The target is a putative quinol monooxygenase from Pseudomonas. The site spans a helical face, the neighbouring strands and the loops at both ends of the chain, and the binder is a nanobody.

Target sequence: MNSTHLTVIRAQSDCAERLGVRLHDLLAPARAQAGCLGFEIRQAADDPMAWWLSGTWGSPGAMQQYFAAPWLQRVLDQALAEGLIGSLACPEQAA

Starting nanobody: QVQLQESGGGLVQAGGSLRLSCAVSGSFLIIINVDWYRQAPGKQRELVASLFLRTVTNYADSVKGRFTITRDNAKNTVYLQMNSLKPEDTAVYYCHANVLRPSSSSGSKNYWGQGTQVTVSS

A model of the two together, with the target as the first chain:
Amino acid sequence: MNSTHLTVIRAQSDCAERLGVRLHDLLAPARAQAGCLGFEIRQAADDPMAWWLSGTWGSPGAMQQYFAAPWLQRVLDQALAEGLIGSLACPEQAA
Amino acid sequence: QVQLQESGGGLVQAGGSLRLSCAVSGSFLIIINVDWYRQAPGKQRELVASLFLRTVTNYADSVKGRFTITRDNAKNTVYLQMNSLKPEDTAVYYCHANVLRPSSSSGSKNYWGQGTQVTVSS
């Protein structure tokens, strides 16, 4: 049973490229994690300040482990400490 | 069904402390984001503190150094430790959470608690 998520991280002014570089540190550890079926980082086509992180996991448990991973927290903490992040959200889906 | 329940409010003298709790009920949940808001009579609701996963993302300037947001993953509970309370902190405090169910295809959803009253007397 596949579990999917989307996270949108918006950069502070003039920080979109630097944020992208920091976020790409997530690719190797996410893709190497057991249960990862796919993990992508994309800059939004209509908003260059927004970065989209999407993951597909082979089980609900694999996805929970991703969100609890220390390396994920470290990258987010570092990007925030560097002043790169304006906002973070997992978008709510309409029915 | 996901529900948020705040607790820990009450009456306290200026300079005192309170710890608010926001318990998130449900199984197999990931608490993505938790915000604490407050609303004083006649004022707009204002953001007090924000936590994304385990990373603090915001504190209102008026509470920096006095309030601390934390979470206990084992209990699905988020806390707001409020120290050095002032009369201007008097408000109803609301928990707001973005919660993801990994087995759901509909993504995350936002939930509000009912609020807990904090009253700080001089």
């Amino acid at each position: 049973m596949n579990s999917t998520h989307l996270t949108v991280i918006r950069a502070q002014s003039d920080c979109a490229e630097r944020l992208g570089v920091r976020l790409h540190d997530l690719l190797a550890p996410a893709r190497a994690q057991a249960g990862c079926l796919g993990f992508e980082i994309r800059q939004a086509a209509d908003d260059p300040m927004a970065w989209w992180l999407s993951g597909t996991w082979g089980s609900p448990g694999a996805m929970q482990q991703y969100f609890a991973a220390p390396w994920l927290q470290r990258v987010l903490d570092q990007a925030l400490a560097e002043g790169l992040i304006g906002s973070l959200a997992c978008p709510e889906q309409a029915a | 069904q996901v529900q948020l329940q705040e607790s820990g409010g009450g009456l306290v003298q200026a300079g005192g402390s309170l710890r608010l709790s926001c318990a998130v009920s449900g199984s197999f949940l990931i608490i993505i984001n938790v915000d604490w808001y407050r609303q004083a009579p006649g004022k707009q609701r204002e953001l007090v503190a924000s936590l994304f996963l385990r990373t603090v993302t915001n504190y209102a300037d008026s509470v920096k150094g006095r309030f601390t947001i934390t979470r206990d993953n084992a209990k699905n509970t988020v806390y707001l430790q409020m120290n050095s309370l002032k009369p201007e902190d008097t408000a109803v405090y609301y928990c707001h959470a973005n919660v993801l169910r990994p087995s759901s295809s509909s993504g995350s959803k936002n939930y509000w608690g009912q609020g807990t009253q904090v009253t700080v007397s001089s």

Numbering is sequential along each chain, not by an antibody scheme. Every structure and outcome here is computed, and none is measured. Each variant is compared with the parent sequence, the best design so far.

## Positions 56 and 100

What do V56Y and L100V do, when Val56 grazes the target's Leu80 and Leu100 rests on its Met63 and Phe67? Predicted affinity decreases. Tyr56 reaches the target's Leu76, Asp77 and Leu80, but Val100 keeps only Met63. The pose shifts and binder Ile30 leaves Met63 and Phe67, losses that may outweigh the gains.

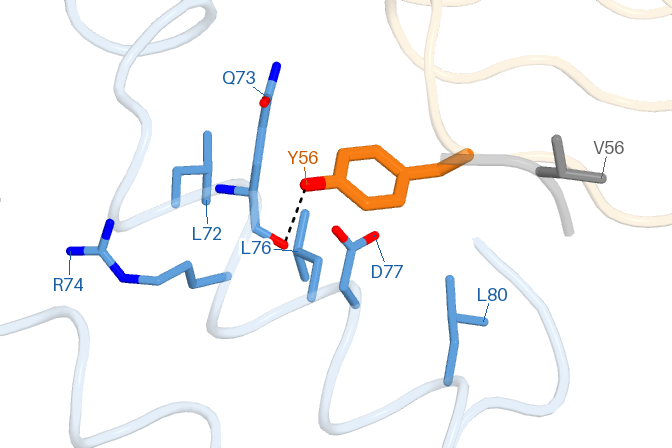
V56Y near target Leu76, Asp77 and Leu80, with the old side chain gray, the new orange and the target blue. Throughout, dashed lines are the polar contacts of just the one model drawn; the discussion ignores those that don't recur across predictions.

## Positions 33, 34 and 52

Binder Asn33 and Val34 have no steady partners, while Phe52 lies against the target's Leu76, Leu88 and Ala89. How do N33L, V34A and F52L fare? Predicted affinity rises, and this becomes the parent sequence. In a shifted pose, Leu33 covers the target's Leu88, Ala89 and Cys90, Leu52 meets Thr7 and Leu88, and Ala34 stays out of contact. Burying this nonpolar patch plausibly offsets lost CDR3 hydrogen bonds.

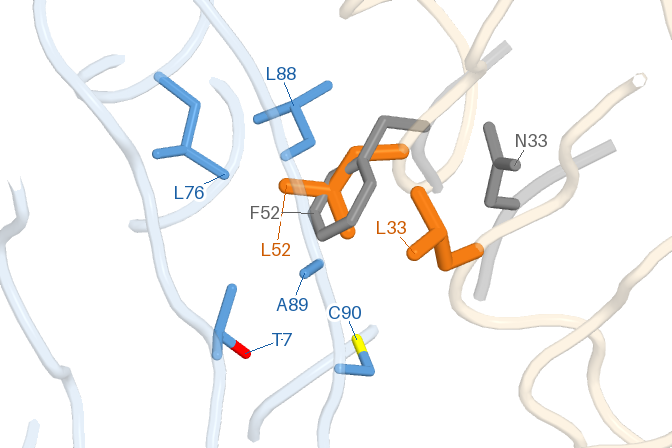
F52L and N33L near target Thr7, Leu88, Ala89 and Cys90.

## Positions 53, 58 and 105

What about L53I, N58D and S105G? Leu53 touches the target's Phe67 and Leu72, Asn58 hydrogen-bonds to its Gly86 backbone, and Ser105 touches its Met1. Predicted affinity falls sharply. Ile53 keeps both partners, Gly105 has none, and Asp58 loses the bond, perhaps because aspartate cannot donate to a carbonyl.

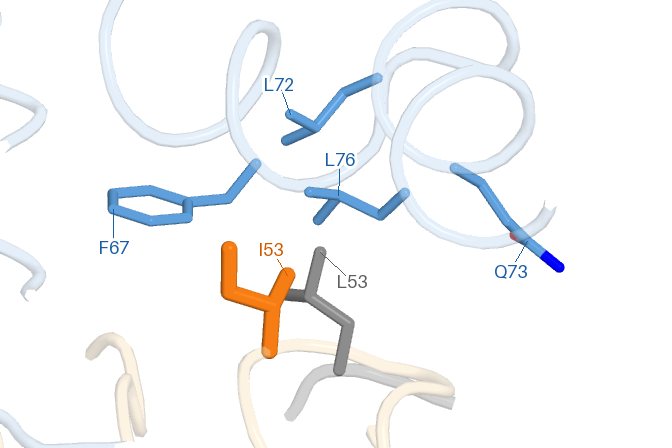
L53I near target Phe67 and Leu72.

## Positions 30 and 98

Ile30 touches the target's Gln64, while Asn98 bonds to its His5 and leans on Cys90. Do I30F and N98Q matter? Predicted affinity is essentially unchanged, so the parent sequence stays. Phe30 moves to the target's Phe67, and Gln98 bonds to His5 and the Cys90 backbone, suggesting that either amide can serve.

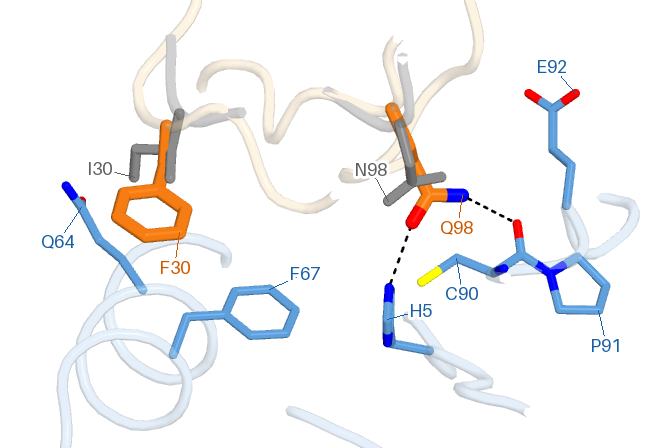
N98Q and I30F near target His5, Phe67 and Cys90.

## Positions 33, 56 and 100

What follows from L33I, V56R and L100F? Leu33 covers the target's 88–90 stretch, Val56 its Leu76 and Leu88, and Leu100 its Met63 and Gln64. The variant is expected to be a much weaker binder. Ile33 retains its partners and Phe100 adds the target's Pro60 and Phe67, but Arg56 only brushes Leu80. A long, charged side chain probably suits those leucines poorly.

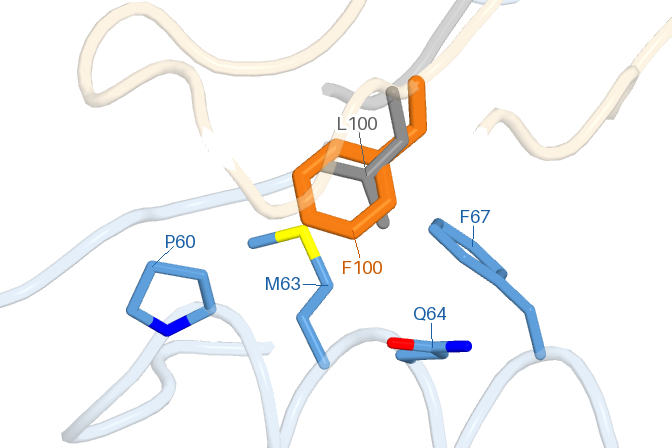
L100F near target Pro60, Met63, Gln64 and Phe67.

## Positions 33, 98 and 105

With Leu33 on the target's 88–90 stretch, Asn98 bonded to its His5 and Ser105 against its Met1, how do L33F, N98A and S105D compare? They are computed to be strongly unfavorable. Phe33 loses the target's Ala89, Asp105 scarcely reaches Met1, and Ala98 cannot bond to His5, a likely part of the cost.

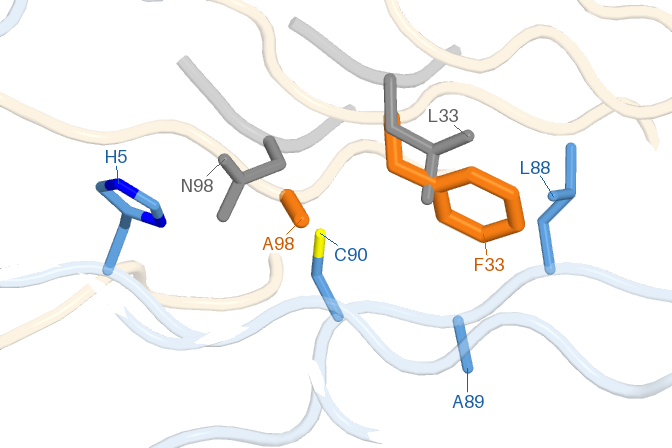
L33F and N98A near target His5, Leu88 and Cys90.

## Positions 52, 55 and 105

Leu52 contacts the target's Thr7 and Leu88, Thr55 bonds to its Gln73 and Asp77, and Ser105 touches its Met1. What happens with L52P, T55S and S105N? The variant badly underperforms in silico. No reliable pose emerges, so contacts cannot explain this, though proline may distort CDR2.

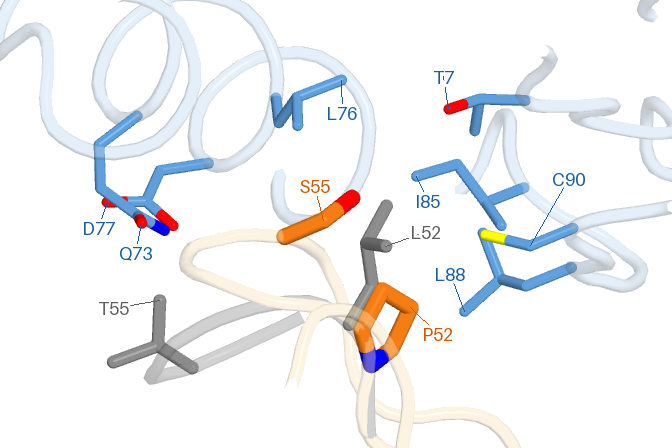
T55S and L52P laid onto the parent pose, near target Gln73, Asp77 and Leu88.

## Positions 100 and 105

How do L100P and S105G fare, given Leu100 on the target's Met63 and Gln64 and Ser105 on its Met1? Predicted affinity holds level, and the parent sequence remains. Pro100 keeps Met63, Gly105 skims the target's N-terminus, and binder Gly107 gains a backbone bond to Thr4. This part of CDR3 appears adaptable.

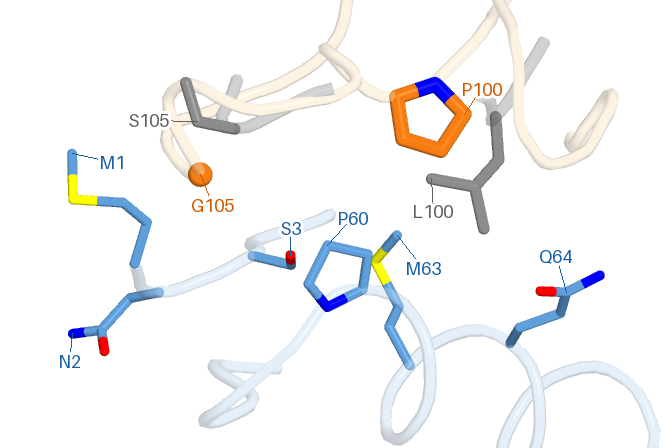
L100P and S105G near target Met1 and Met63.

## Positions 52 and 98

What of L52S and N98V, replacing a leucine against the target's Thr7 and Leu88 and an asparagine bonded to its His5? Predicted affinity decreases steeply, and the pose is uncertain. Serine offers little nonpolar surface and valine has no polar side chain, so either could be responsible.

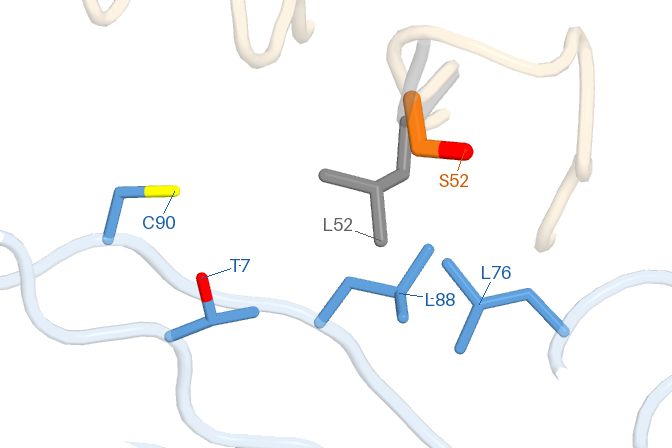
L52S laid onto the parent pose, near target Thr7 and Leu88.

## Positions 33, 58 and 103

Leu33 covers the target's 88–90 stretch, Asn58 bonds to its Gly86 backbone, and Ser103 has no steady partner. What do L33M, N58L and S103D bring? Predicted affinity increases, giving a new parent sequence. Met33 keeps the same partners, Asp103 stays free, and Leu58 settles on the target's Ile85, Ser87 and Leu88. Broader nonpolar contact may repay the lost hydrogen bond, though no edit is isolated.

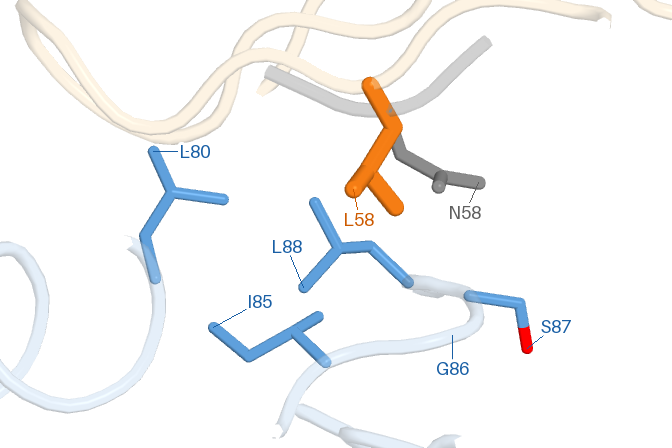
N58L near target Ile85, Ser87 and Leu88.

## Positions 54 and 55

Arg54 only grazes the target's Gln73, whereas Thr55 bonds to Gln73 and Asp77. Do R54T and T55S make a difference? The variant performs about equally in silico and is not kept. Thr54 bonds to Gln73 and Ser55 retains both bonds, so the hydroxyl seems to matter more than the methyl at 55.

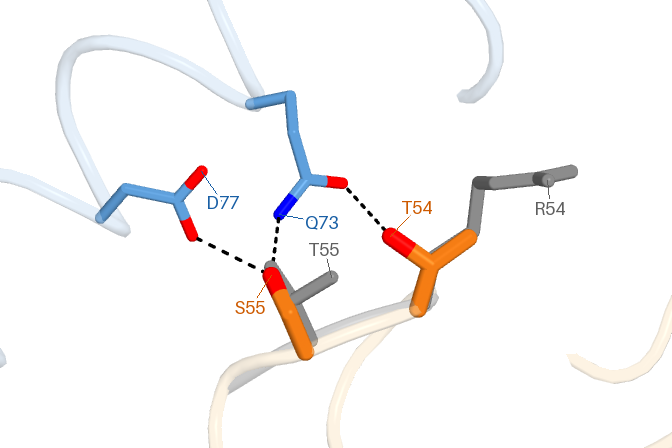
T55S and R54T near target Gln73 and Asp77.

## Positions 32, 55 and 107

What about I32Y, T55P and G107S? Ile32 touches the target's His5 and Phe67, Thr55 bonds to its Gln73 and Asp77, and Gly107 has no steady contact. Predicted affinity falls a long way, with no dependable pose. Tyrosine may crowd the interface, and proline removes the bonding hydroxyl.

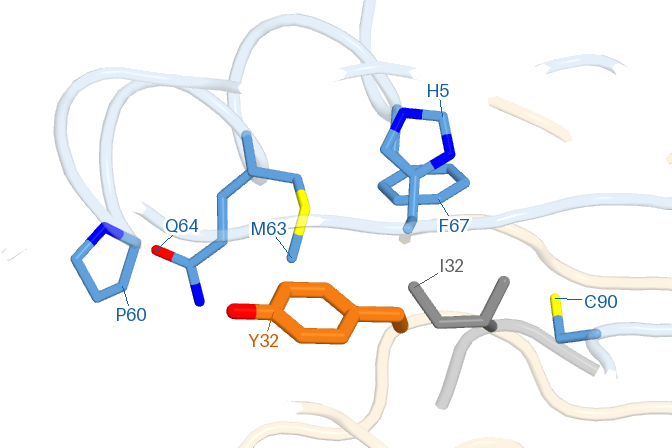
I32Y near target His5 and Phe67.

## Positions 50, 58 and 104

Ser50 brushes the target's Leu88, Leu58 lies on its Ile85, Ser87 and Leu88, and Ser104 brushes its Ser3. How do S50E, L58Y and S104V turn out? They are computed to be unfavorable. The pose shifts, no new side chain makes steady contact, and binder Met33 leaves the target's Leu88 and Ala89. Added charge or bulk may displace the binder from this strand.

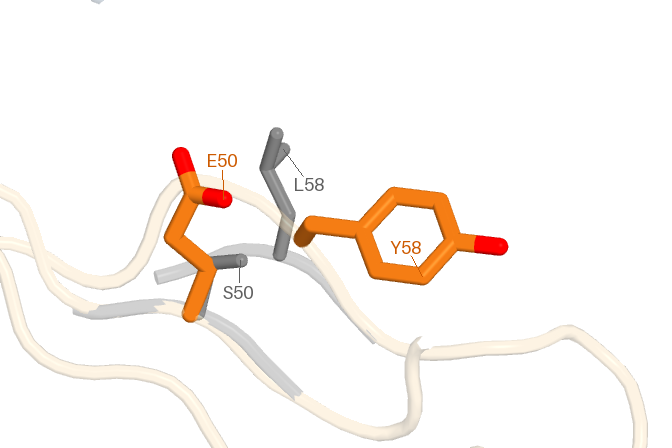
L58Y and S50E, with the old binder laid onto the new pose.

## Positions 50, 52 and 105

What comes of S50R, L52N and S105A, when Ser50 grazes the target's Leu88, Leu52 rests on it, and Ser105 grazes the target's Asn2? A far weaker binder is expected, and its placement is unresolved. Proline, serine and asparagine at 52 all accompany this result, suggesting a need for a sizeable hydrophobe.

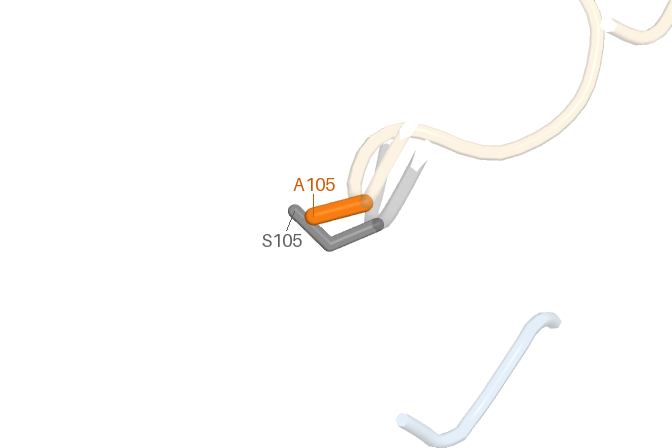
S105A laid onto the parent pose.

## Positions 102 and 107

Pro102 lightly touches the target's Pro60 and Gln64, and Gly107 has no steady partner. What do P102Y and G107D do? The variant underperforms in silico. Tyr102 presses on both residues and Asp107 bonds to the target's Thr4, but binder Ile32 and Asn98 lose His5, which may cancel those gains.

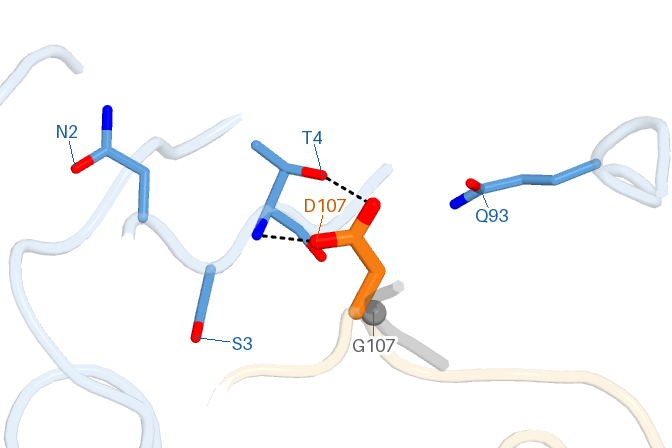
G107D near target Ser3 and Thr4.

## Positions 28 and 55

How do F28V and T55S fare, with Phe28 lacking steady contact and Thr55 bonded to the target's Gln73 and Asp77? Predicted affinity rises, and the variant becomes the parent sequence. Ser55 keeps both bonds and Val28 stays free, while binder Leu29 gains the target's Pro60 and Gln64 and Leu100 gains Pro60. The smaller residue at 28 may let CDR1 settle closer.

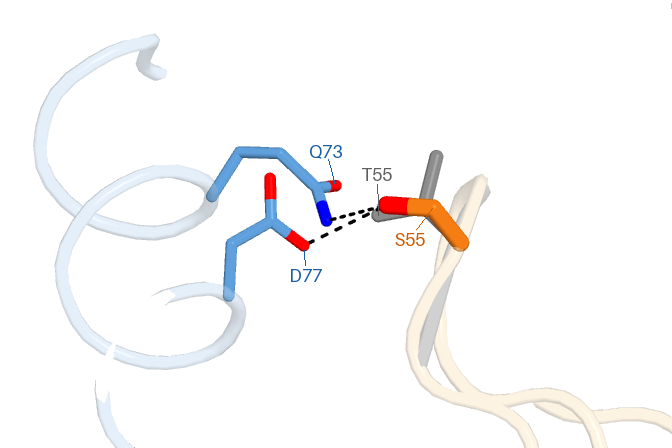
T55S near target Gln73 and Asp77.

## Positions 55, 100 and 110

What about S55V, L100Y and N110Y? Ser55 bonds to the target's Gln73 and Asp77, Leu100 touches its Pro60 and Met63, and Asn110 bonds to its Cys90 and Glu92. Predicted affinity decreases greatly. Tyr100 adds a bond to the target's Ser3 and Tyr110 keeps both bonds, but Val55 merely touches Gln73, and binder Leu29 loses Pro60 and Gln64. The missing hydroxyl is a plausible cause.

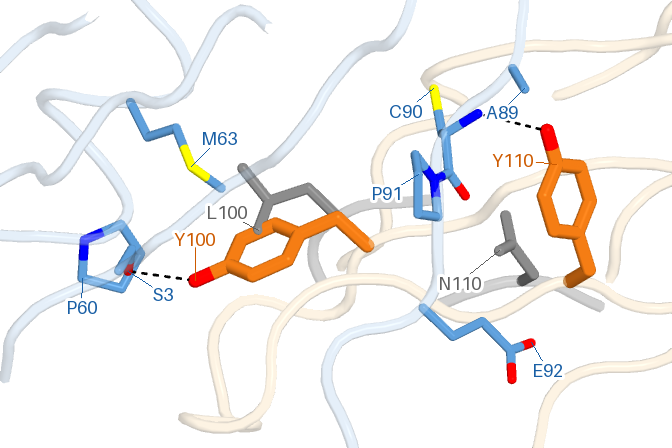
N110Y and L100Y near target Ser3, Met63, Cys90 and Glu92.

## What the target wants

The best design carries F28V, N33M, V34A, F52L, T55S, N58L and S103D. It is expected to be a much stronger binder than the start, and its interface is modelled with confidence.

Final sequence: QVQLQESGGGLVQAGGSLRLSCAVSGSVLIIIMADWYRQAPGKQRELVASLLLRSVTLYADSVKGRFTITRDNAKNTVYLQMNSLKPEDTAVYYCHANVLRPDSSSGSKNYWGQGTQVTVSS

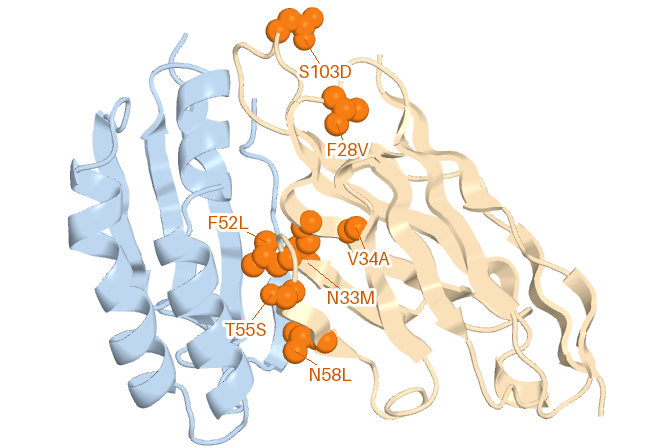
The final complex, with the target pale blue, the binder pale orange and the changed side chains as orange spheres.

The predictions favor leucine or methionine at binder position 33 and leucine at 52 and 58, covering the target's surface around Leu88. They also favor aliphatic side chains at binder 29, 32, 53, 56 and 100, against the target's Pro60, Met63, Phe67, Leu72 and Leu76. Among polar contacts, they favor a hydroxyl at 55 for the target's Gln73 and Asp77 and an amide at 98 for its His5, with binder Asn110 retained beside Cys90 and Glu92.

They disfavor polar residues or proline at 52, charge at 50, 56 or 58, loss of the polar groups at 55 and 98, and aromatics at 32, 33, 56, 58 or 100. Because the edits come in groups, each of these preferences remains an inference.